The target was the bacterial cysteine-rich CPCC protein: MIKDRIACPCCGFLTLESYGHFDLCEVCFWEDDLLQRVQPDYGGGANVPCLNEARENFRAFGACEREALECVRPPIPEEKGFA

The starting antibody Fv, with its heavy chain (HC) and light chain (LC) each numbered sequentially, was: VH: QVQLTESGPGLVAPSQSLSITCTVSGFPLTYSIMHWVRQPPGKGLEWLVVIFHDDSAGYNSALKSRLSISKDNSKSQVFLKMNSLQTDDTAMYYCARLSKTTYWGQGTTLTVSS VL: DIELTQSPATLSVTPGDSVSLSCRASQSVDSELHWYQQKSHESPRLLIKYAAIRASGIPSRFSGSGSGTDFTLSINSVETEDFGMYFCQQDYKFTATFGGGTKLEIK

This is the structural model for those sequences.
Amino acid sequence: MIKDRIACPCCGFLTLESYGHFDLCEVCFWEDDLLQRVQPDYGGGANVPCLNEARENFRAFGACEREALECVRPPIPEEKGFA
Amino acid sequence: QVQLTESGPGLVAPSQSLSITCTVSGFPLTYSIMHWVRQPPGKGLEWLVVIFHDDSAGYNSALKSRLSISKDNSKSQVFLKMNSLQTDDTAMYYCARLSKTTYWGQGTTLTVSS
Amino acid sequence: DIELTQSPATLSVTPGDSVSLSCRASQSVDSELHWYQQKSHESPRLLIKYAAIRASGIPSRFSGSGSGTDFTLSINSVETEDFGMYFCQQDYKFTATFGGGTKLEIK
């Protein structure tokens, strides 16, 4: 279920099942685009901001981009790395 | 700029197979995901299949036995094959990237008729 | 497969009216519900992604709400260019489904 969840490249919480399937991280709303993960300055993939910008955004206001602010949620305990 | 362009046979007889190609430009296919969607004349959209970066695929369960999908990353092409065509497979066929930033091709028409 | 039921099938309105379109999923899709507009002889156009986020370039008169199974697209003060078909789409868990569509037409 949540066993073997992997870290979102944007926020670092264990919200993704696998990389490269456009999985949505519900904590920061980053959509896992493998191109943007392997090229972290690539803008305009699945996400408008590049990964580096999205990381700065998450640290600043808690979402990968401002348009997602009302849709994000806090991580749950399993996502923080403890059961 | 991202462009998706479908090409296919146009007209096919019943019981034959469809092969259509989506040619991608503006981003590398190697890391990406591509969907196929069809729309019969005057009807709604029907999702068919997705192919992922690692060539794994997800299928519309009602059509899975007749569908296959593959891609060639070096040619930036995605290939859809559908077997045992019938007249109700007549539709516009689209390739699409369905993400927060979406792109659709213009579509290619398939007519299945004697 | 997750079934999406759109209602009503047709909305007949006068420009300037405000309307709501419904999409109901047969099981929870969390926020993985998207809205498209399609005009005659065109490819679909994304309006709303993840239930509530307007796509780039979409006018503010379009808004979306809902989560789980019940979702709504709202159009405040319909303009003449808004007439056409509207589809919801889900992509929860690696496959996708479209709703049957709602036709927005001039009264």

All the structures and binding outcomes that follow were predicted by computer, not measured.

The first step, HC Lys100Ile with LC Phe94Lys, underperformed the starting design in silico. HC Lys100, in CDR-H3, had formed a salt bridge with target Glu65 and hydrogen bonds with Phe29, Glu31 and Asn47. Isoleucine offered only packing, against target Ala46, Asn47 and Val48, and nearby HC Thr101 lost its bonds to Ala46. In CDR-L3, the new lysine lay against target His21, as phenylalanine had. The lost polar network was the likelier cost, though both replacements came together.

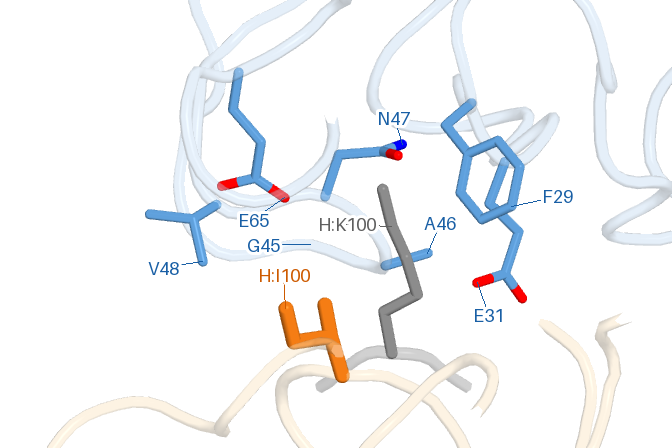
HC Lys100Ile near target Phe29, Glu31, Asn47 and Glu65, with the old side chain gray, the new one orange and target residues blue. Each close-up shows one of several predicted models, with close polar atoms joined by dashes; some don't hold up in repeat predictions, and the text doesn't count them.

HC Ser32Ile/Phe52Met also underperformed in silico. The serine, in CDR-H1, had grazed target Phe22, whereas isoleucine found no lasting contact. Methionine, in CDR-H2, kept the packing against target His21. HC Arg97 gave up its contact with target Phe22 and gained a salt bridge to Asp33, so the effects seemed to spread beyond the replaced residues.

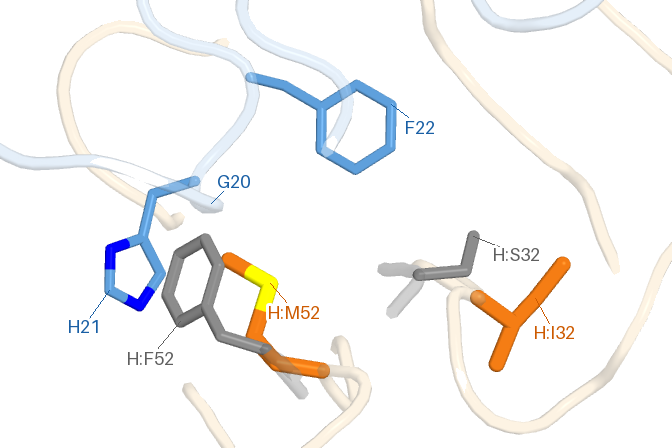
HC Ser32Ile/Phe52Met with target Gly20, His21 and Phe22.

Next came HC Ser99Asp, which underperformed by a wide margin in silico. This small CDR-H3 residue had nestled against target Phe22 and Ala46, and with aspartate the complex could no longer be modelled reliably. A negative charge was probably hard to accommodate against those nonpolar side chains, especially with target Glu31 nearby.

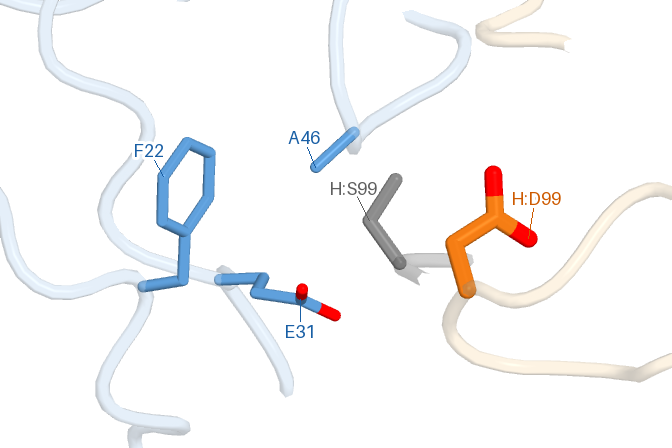
HC Ser99Asp with target Phe22, Glu31 and Ala46.

HC Tyr31Met combined with LC Tyr50Leu badly underperformed in silico. The HC tyrosine had covered the target's helical Leu34, Leu35 and Val38, while the LC tyrosine had rested on Leu24 and Phe29 and hydrogen-bonded to Glu31. With both rings gone, no convincing arrangement emerged. Either loss could have been responsible.

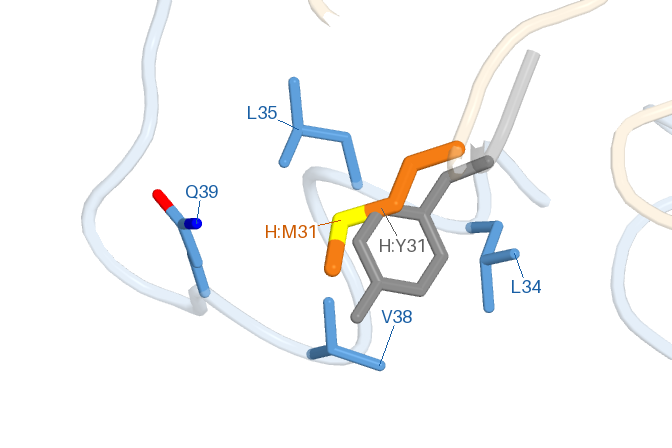
HC Tyr31Met with target Leu34, Leu35, Val38 and Gln39.

With HC His53Gln/Lys100Tyr, the design again underperformed heavily in silico, and its placement on the target became uncertain. The histidine, in CDR-H2, had bonded to the backbone of target Gly20 and packed against Gly20 and Leu34. Tyrosine, like isoleucine earlier, could not supply the lysine's positive charge for target Glu65, which suggested a shared cause without clearing the glutamine.

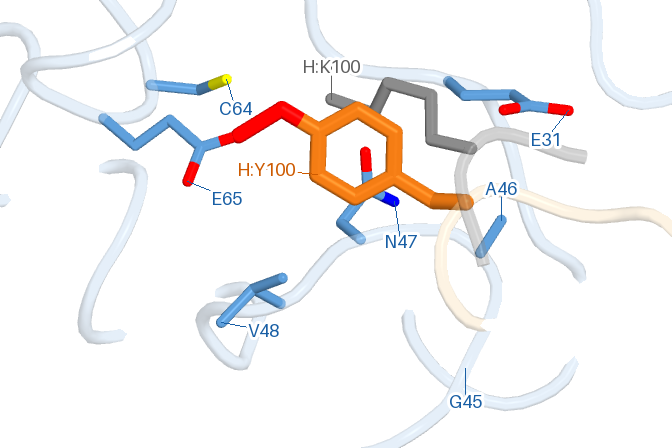
HC Lys100Tyr with target Glu31, Asn47, Glu65 and their neighbors.

HC Leu98Tyr, in CDR-H3, came out level with the current lead in silico. Leucine had only brushed target Glu31, while tyrosine packed against Phe22, Asp33, Gly45 and Ala46 and hydrogen-bonded to Asp33 and the Ala46 backbone. But the binder shifted, HC Arg97 and Ser99 came off target Phe22, and the serine left Ala46 too. New contacts apparently just paid for old ones, and the leucine stayed.

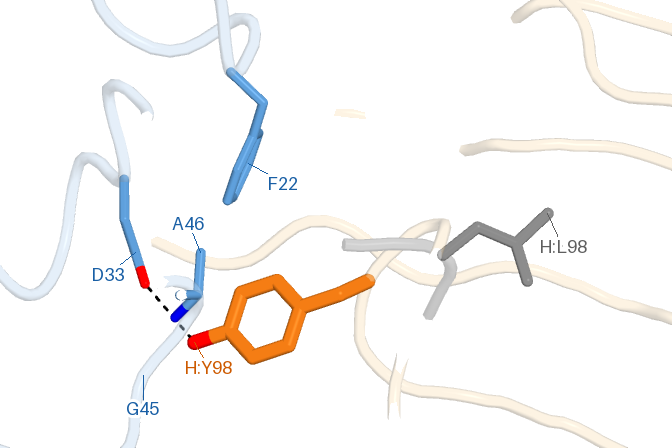
HC Leu98Tyr with target Phe22, Asp33, Gly45 and Ala46.

The following step, HC Asp54Asn, underperformed sharply in silico. This CDR-H2 aspartate had made only glancing contact with target His21, yet exchanging its acid for an amide left no trustworthy model of the complex. The contacts did not explain so large an effect.

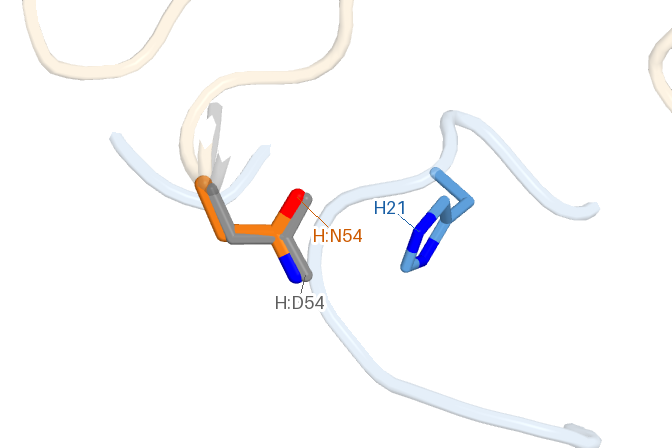
HC Asp54Asn near target His21, with the variant laid onto the earlier design's pose.

LC Phe94Lys, on its own, strongly outperformed the starting design in silico and became the current lead. Both side chains packed against target His21, so direct contacts did not account for the gain. A positive charge may have suited this acidic target, whose Glu17 and Asp23 lay in the vicinity, although no salt bridge appeared. The result also pointed to HC Lys100Ile as the liability in the first step.

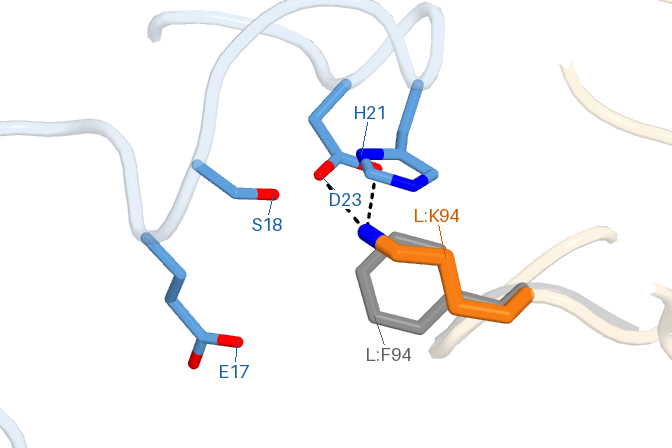
LC Phe94Lys with target Glu17, Ser18, His21 and Asp23.

HC Tyr103Asn with LC Ile53Val underperformed that lead in silico. The tyrosine had skimmed target Gly44, and asparagine made no persistent contact. In CDR-L2, the shorter valine kept target Phe29 and Cys71 but no longer reached Glu67 or Ala68. HC Arg97 also moved its hydrogen bond from target Gly45 to Gly44. Thinner packing was a plausible cause, but neither replacement was tested alone.

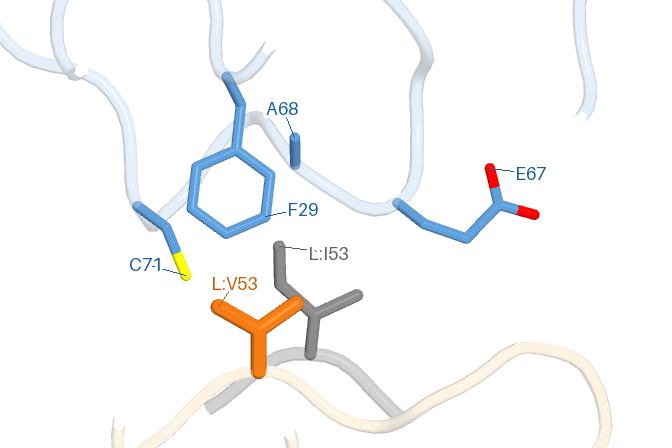
LC Ile53Val with target Phe29, Glu67, Ala68 and Cys71.

HC His53Phe/Thr101Gln outperformed the current lead in silico, and both replacements were carried forward. Phenylalanine kept the packing against target Gly20 and Leu34 but gave up the hydrogen bond to Gly20. In CDR-H3, threonine had bonded to the backbone of target Gly45 and Ala46. Glutamine held on to both residues, added a bond to the Asn47 backbone, and packed against Ala46 and Val48. Its longer reach and amide tip seemed well suited to a loop with exposed backbone.

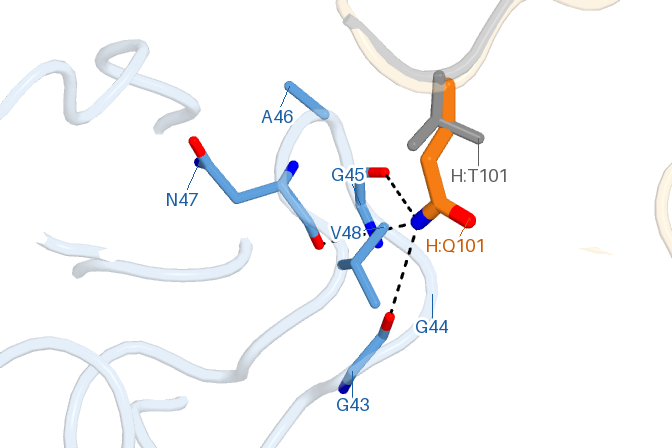
HC Thr101Gln beside the target loop from Gly43 to Val48.

LC Ala52Lys made no real difference in silico and was not kept. At this CDR-L2 position, a faint touch on target Cys71 became proper packing, but the lysine found no charged partner. Adding positive charge was evidently not enough in itself.

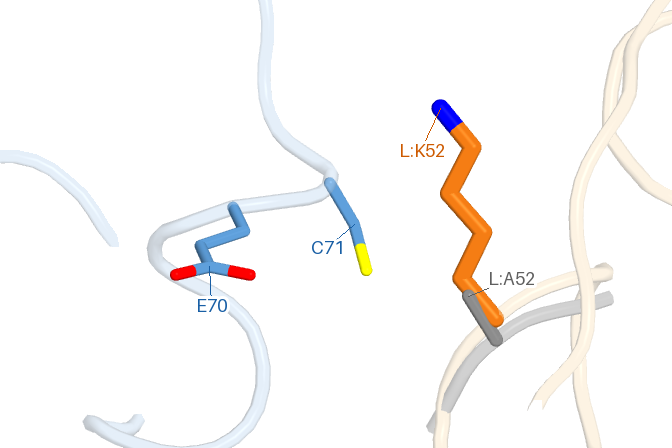
LC Ala52Lys with target Glu70 and Cys71.

The reversal HC Phe53His matched the current lead in silico, so phenylalanine remained. Histidine restored the hydrogen bond to target Gly20 and kept the packing against Gly20 and Leu34. Since either ring served, HC Thr101Gln had most likely supplied the gain when the two replacements arrived together.

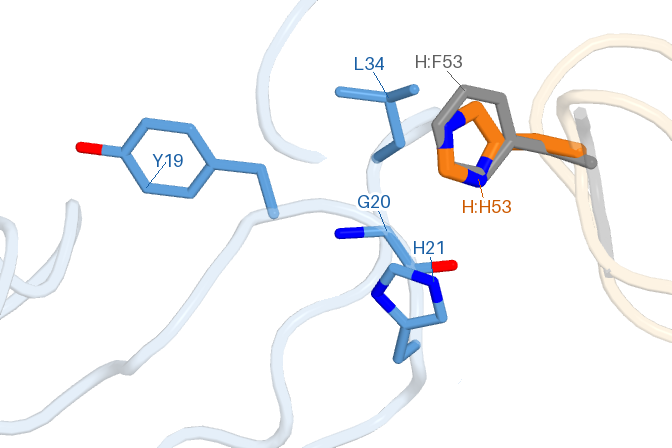
HC Phe53His with target Tyr19, Gly20, His21 and Leu34.

LC Ile53Met outperformed the current lead in silico and took its place. In that lead, isoleucine had contacted target Phe29, Ala68 and Cys71, and methionine extended the patch to Glu65 and Glu67. LC Lys49, in the framework, gained a salt bridge to target Glu31, and an unfavorable approach between LC Glu32 and target Glu26 disappeared. A longer, flexible side chain appeared to fit this surface better, consistent with the ground valine had lost.

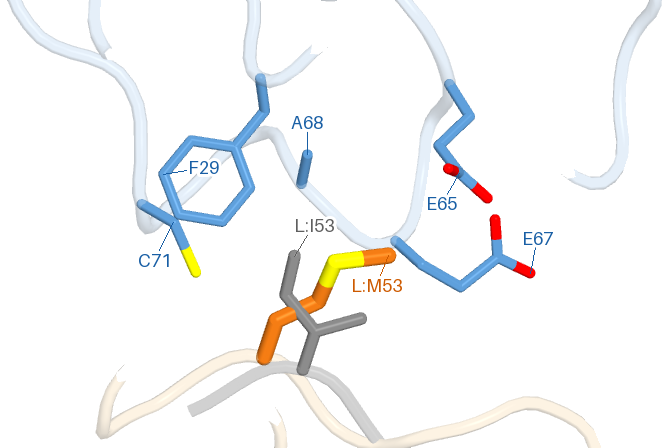
LC Ile53Met with target Phe29, Glu65, Glu67, Ala68 and Cys71.

For HC Tyr31Phe, the in silico result was a tie, and tyrosine was retained. Phenylalanine covered the same target residues, Leu34, Leu35 and Val38. The hydroxyl therefore looked dispensable, as one might expect on a hydrophobic patch.

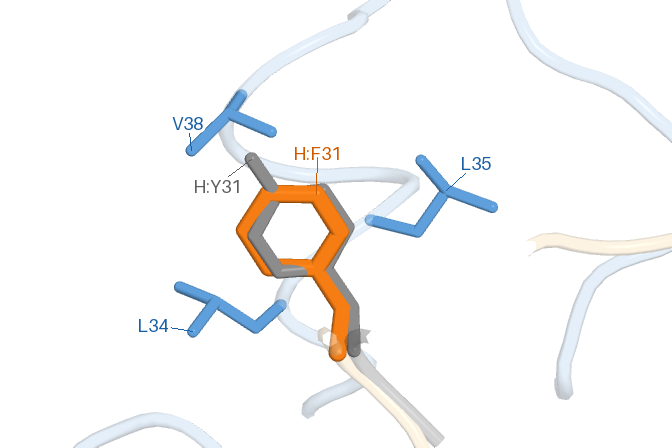
HC Tyr31Phe with target Leu34, Leu35 and Val38.

LC Arg54Gln performed on a par with the current lead in silico and was set aside. The CDR-L2 arginine had been at the very edge of contact with target Glu67, and glutamine had no regular partner. That peripheral charge seemed to contribute little.

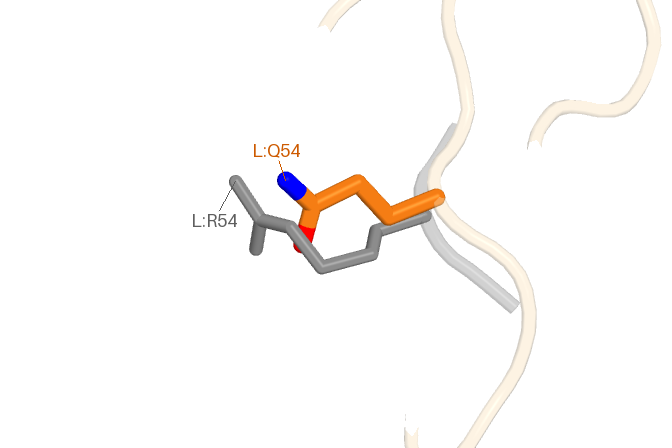
LC Arg54Gln, with no target residue close enough to be drawn.

HC Ile33Val/Phe52Thr neither outperformed nor underperformed in silico, so the lead stood. Valine, in CDR-H1, kept the contact with target Phe22 and added His21, while threonine still met His21 as phenylalanine had. Smaller side chains were tolerated here, at least as a pair.

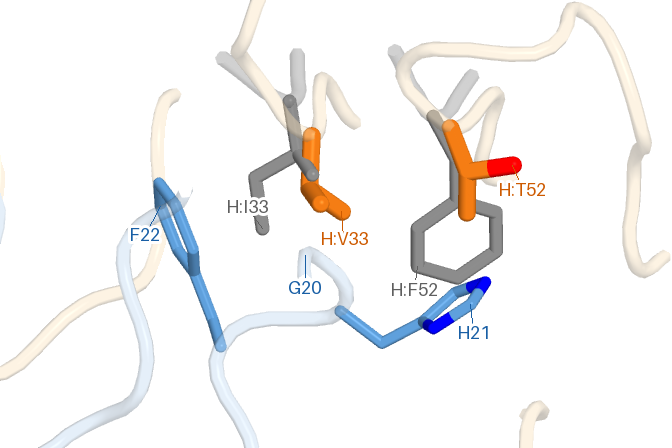
HC Ile33Val/Phe52Thr with target Gly20, His21 and Phe22.

HC Phe52Met alone likewise held even in silico and was not adopted. Methionine preserved the packing against target His21, again suggesting that this position needed no aromatic ring. It also made HC Ser32Ile the likelier problem in the second step, although the rest of the binder had changed since then.

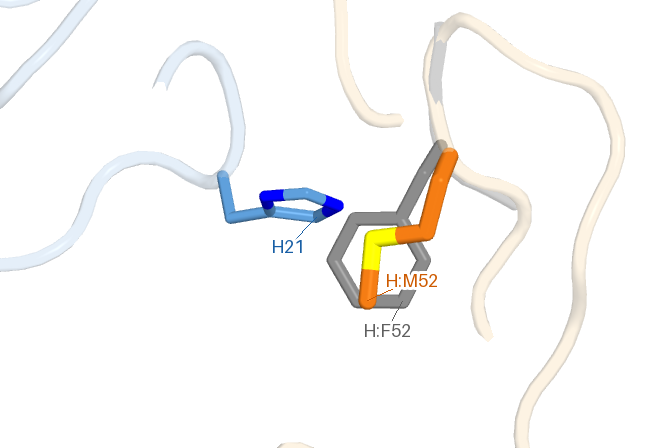
HC Phe52Met with target His21.

The best design overall carried HC His53Phe/Thr101Gln and LC Ile53Met/Phe94Lys. It far outperformed the starting design in silico, and its interface was modelled with confidence.

Its sequence was: VH: QVQLTESGPGLVAPSQSLSITCTVSGFPLTYSIMHWVRQPPGKGLEWLVVIFFDDSAGYNSALKSRLSISKDNSKSQVFLKMNSLQTDDTAMYYCARLSKQTYWGQGTTLTVSS VL: DIELTQSPATLSVTPGDSVSLSCRASQSVDSELHWYQQKSHESPRLLIKYAAMRASGIPSRFSGSGSGTDFTLSINSVETEDFGMYFCQQDYKKTATFGGGTKLEIK

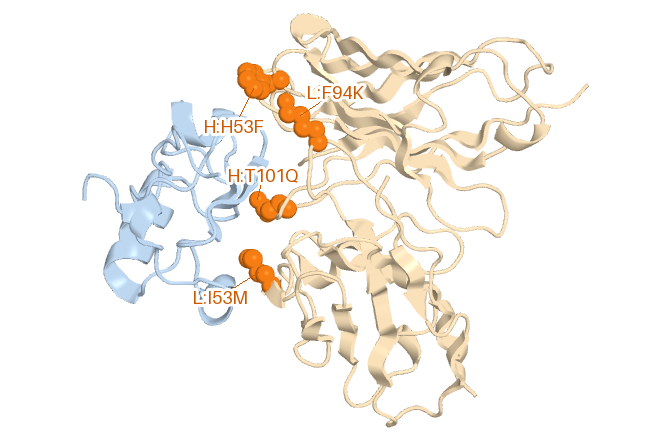
The whole final complex, with the target pale blue, the binder pale orange and the side chains that differ from the start as orange spheres.

Taken together, the predictions favored a CDR-H3 that met the target with well-placed polar groups. That meant lysine at HC 100 for target Glu65 and its neighbors, glutamine at HC 101 for the loop from Gly45 to Val48, and a small, uncharged residue at HC 99 against Phe22 and Ala46. HC Arg97, never replaced, also engaged target Phe22 and Gly45.

Around that center, the favored designs kept an aromatic ring at HC 31 over target Leu34, Leu35 and Val38, and either histidine or phenylalanine at HC 53. They retained LC Tyr50 against target Leu24, Phe29 and Glu31, and did better with a long hydrophobic methionine at LC 53. Lysine at LC 94 brought the largest predicted gain, although it was not among the final model's main contacts. HC 52 was permissive, and charge at LC 52 or 54 mattered little.

The predictions argued against an acid at HC 99, against losing HC Lys100 or Asp54, and against removing the rings at HC 31 and LC 50 together. More tentatively, they disfavored enlarging HC Ser32, or shortening LC 53 while giving up HC Tyr103.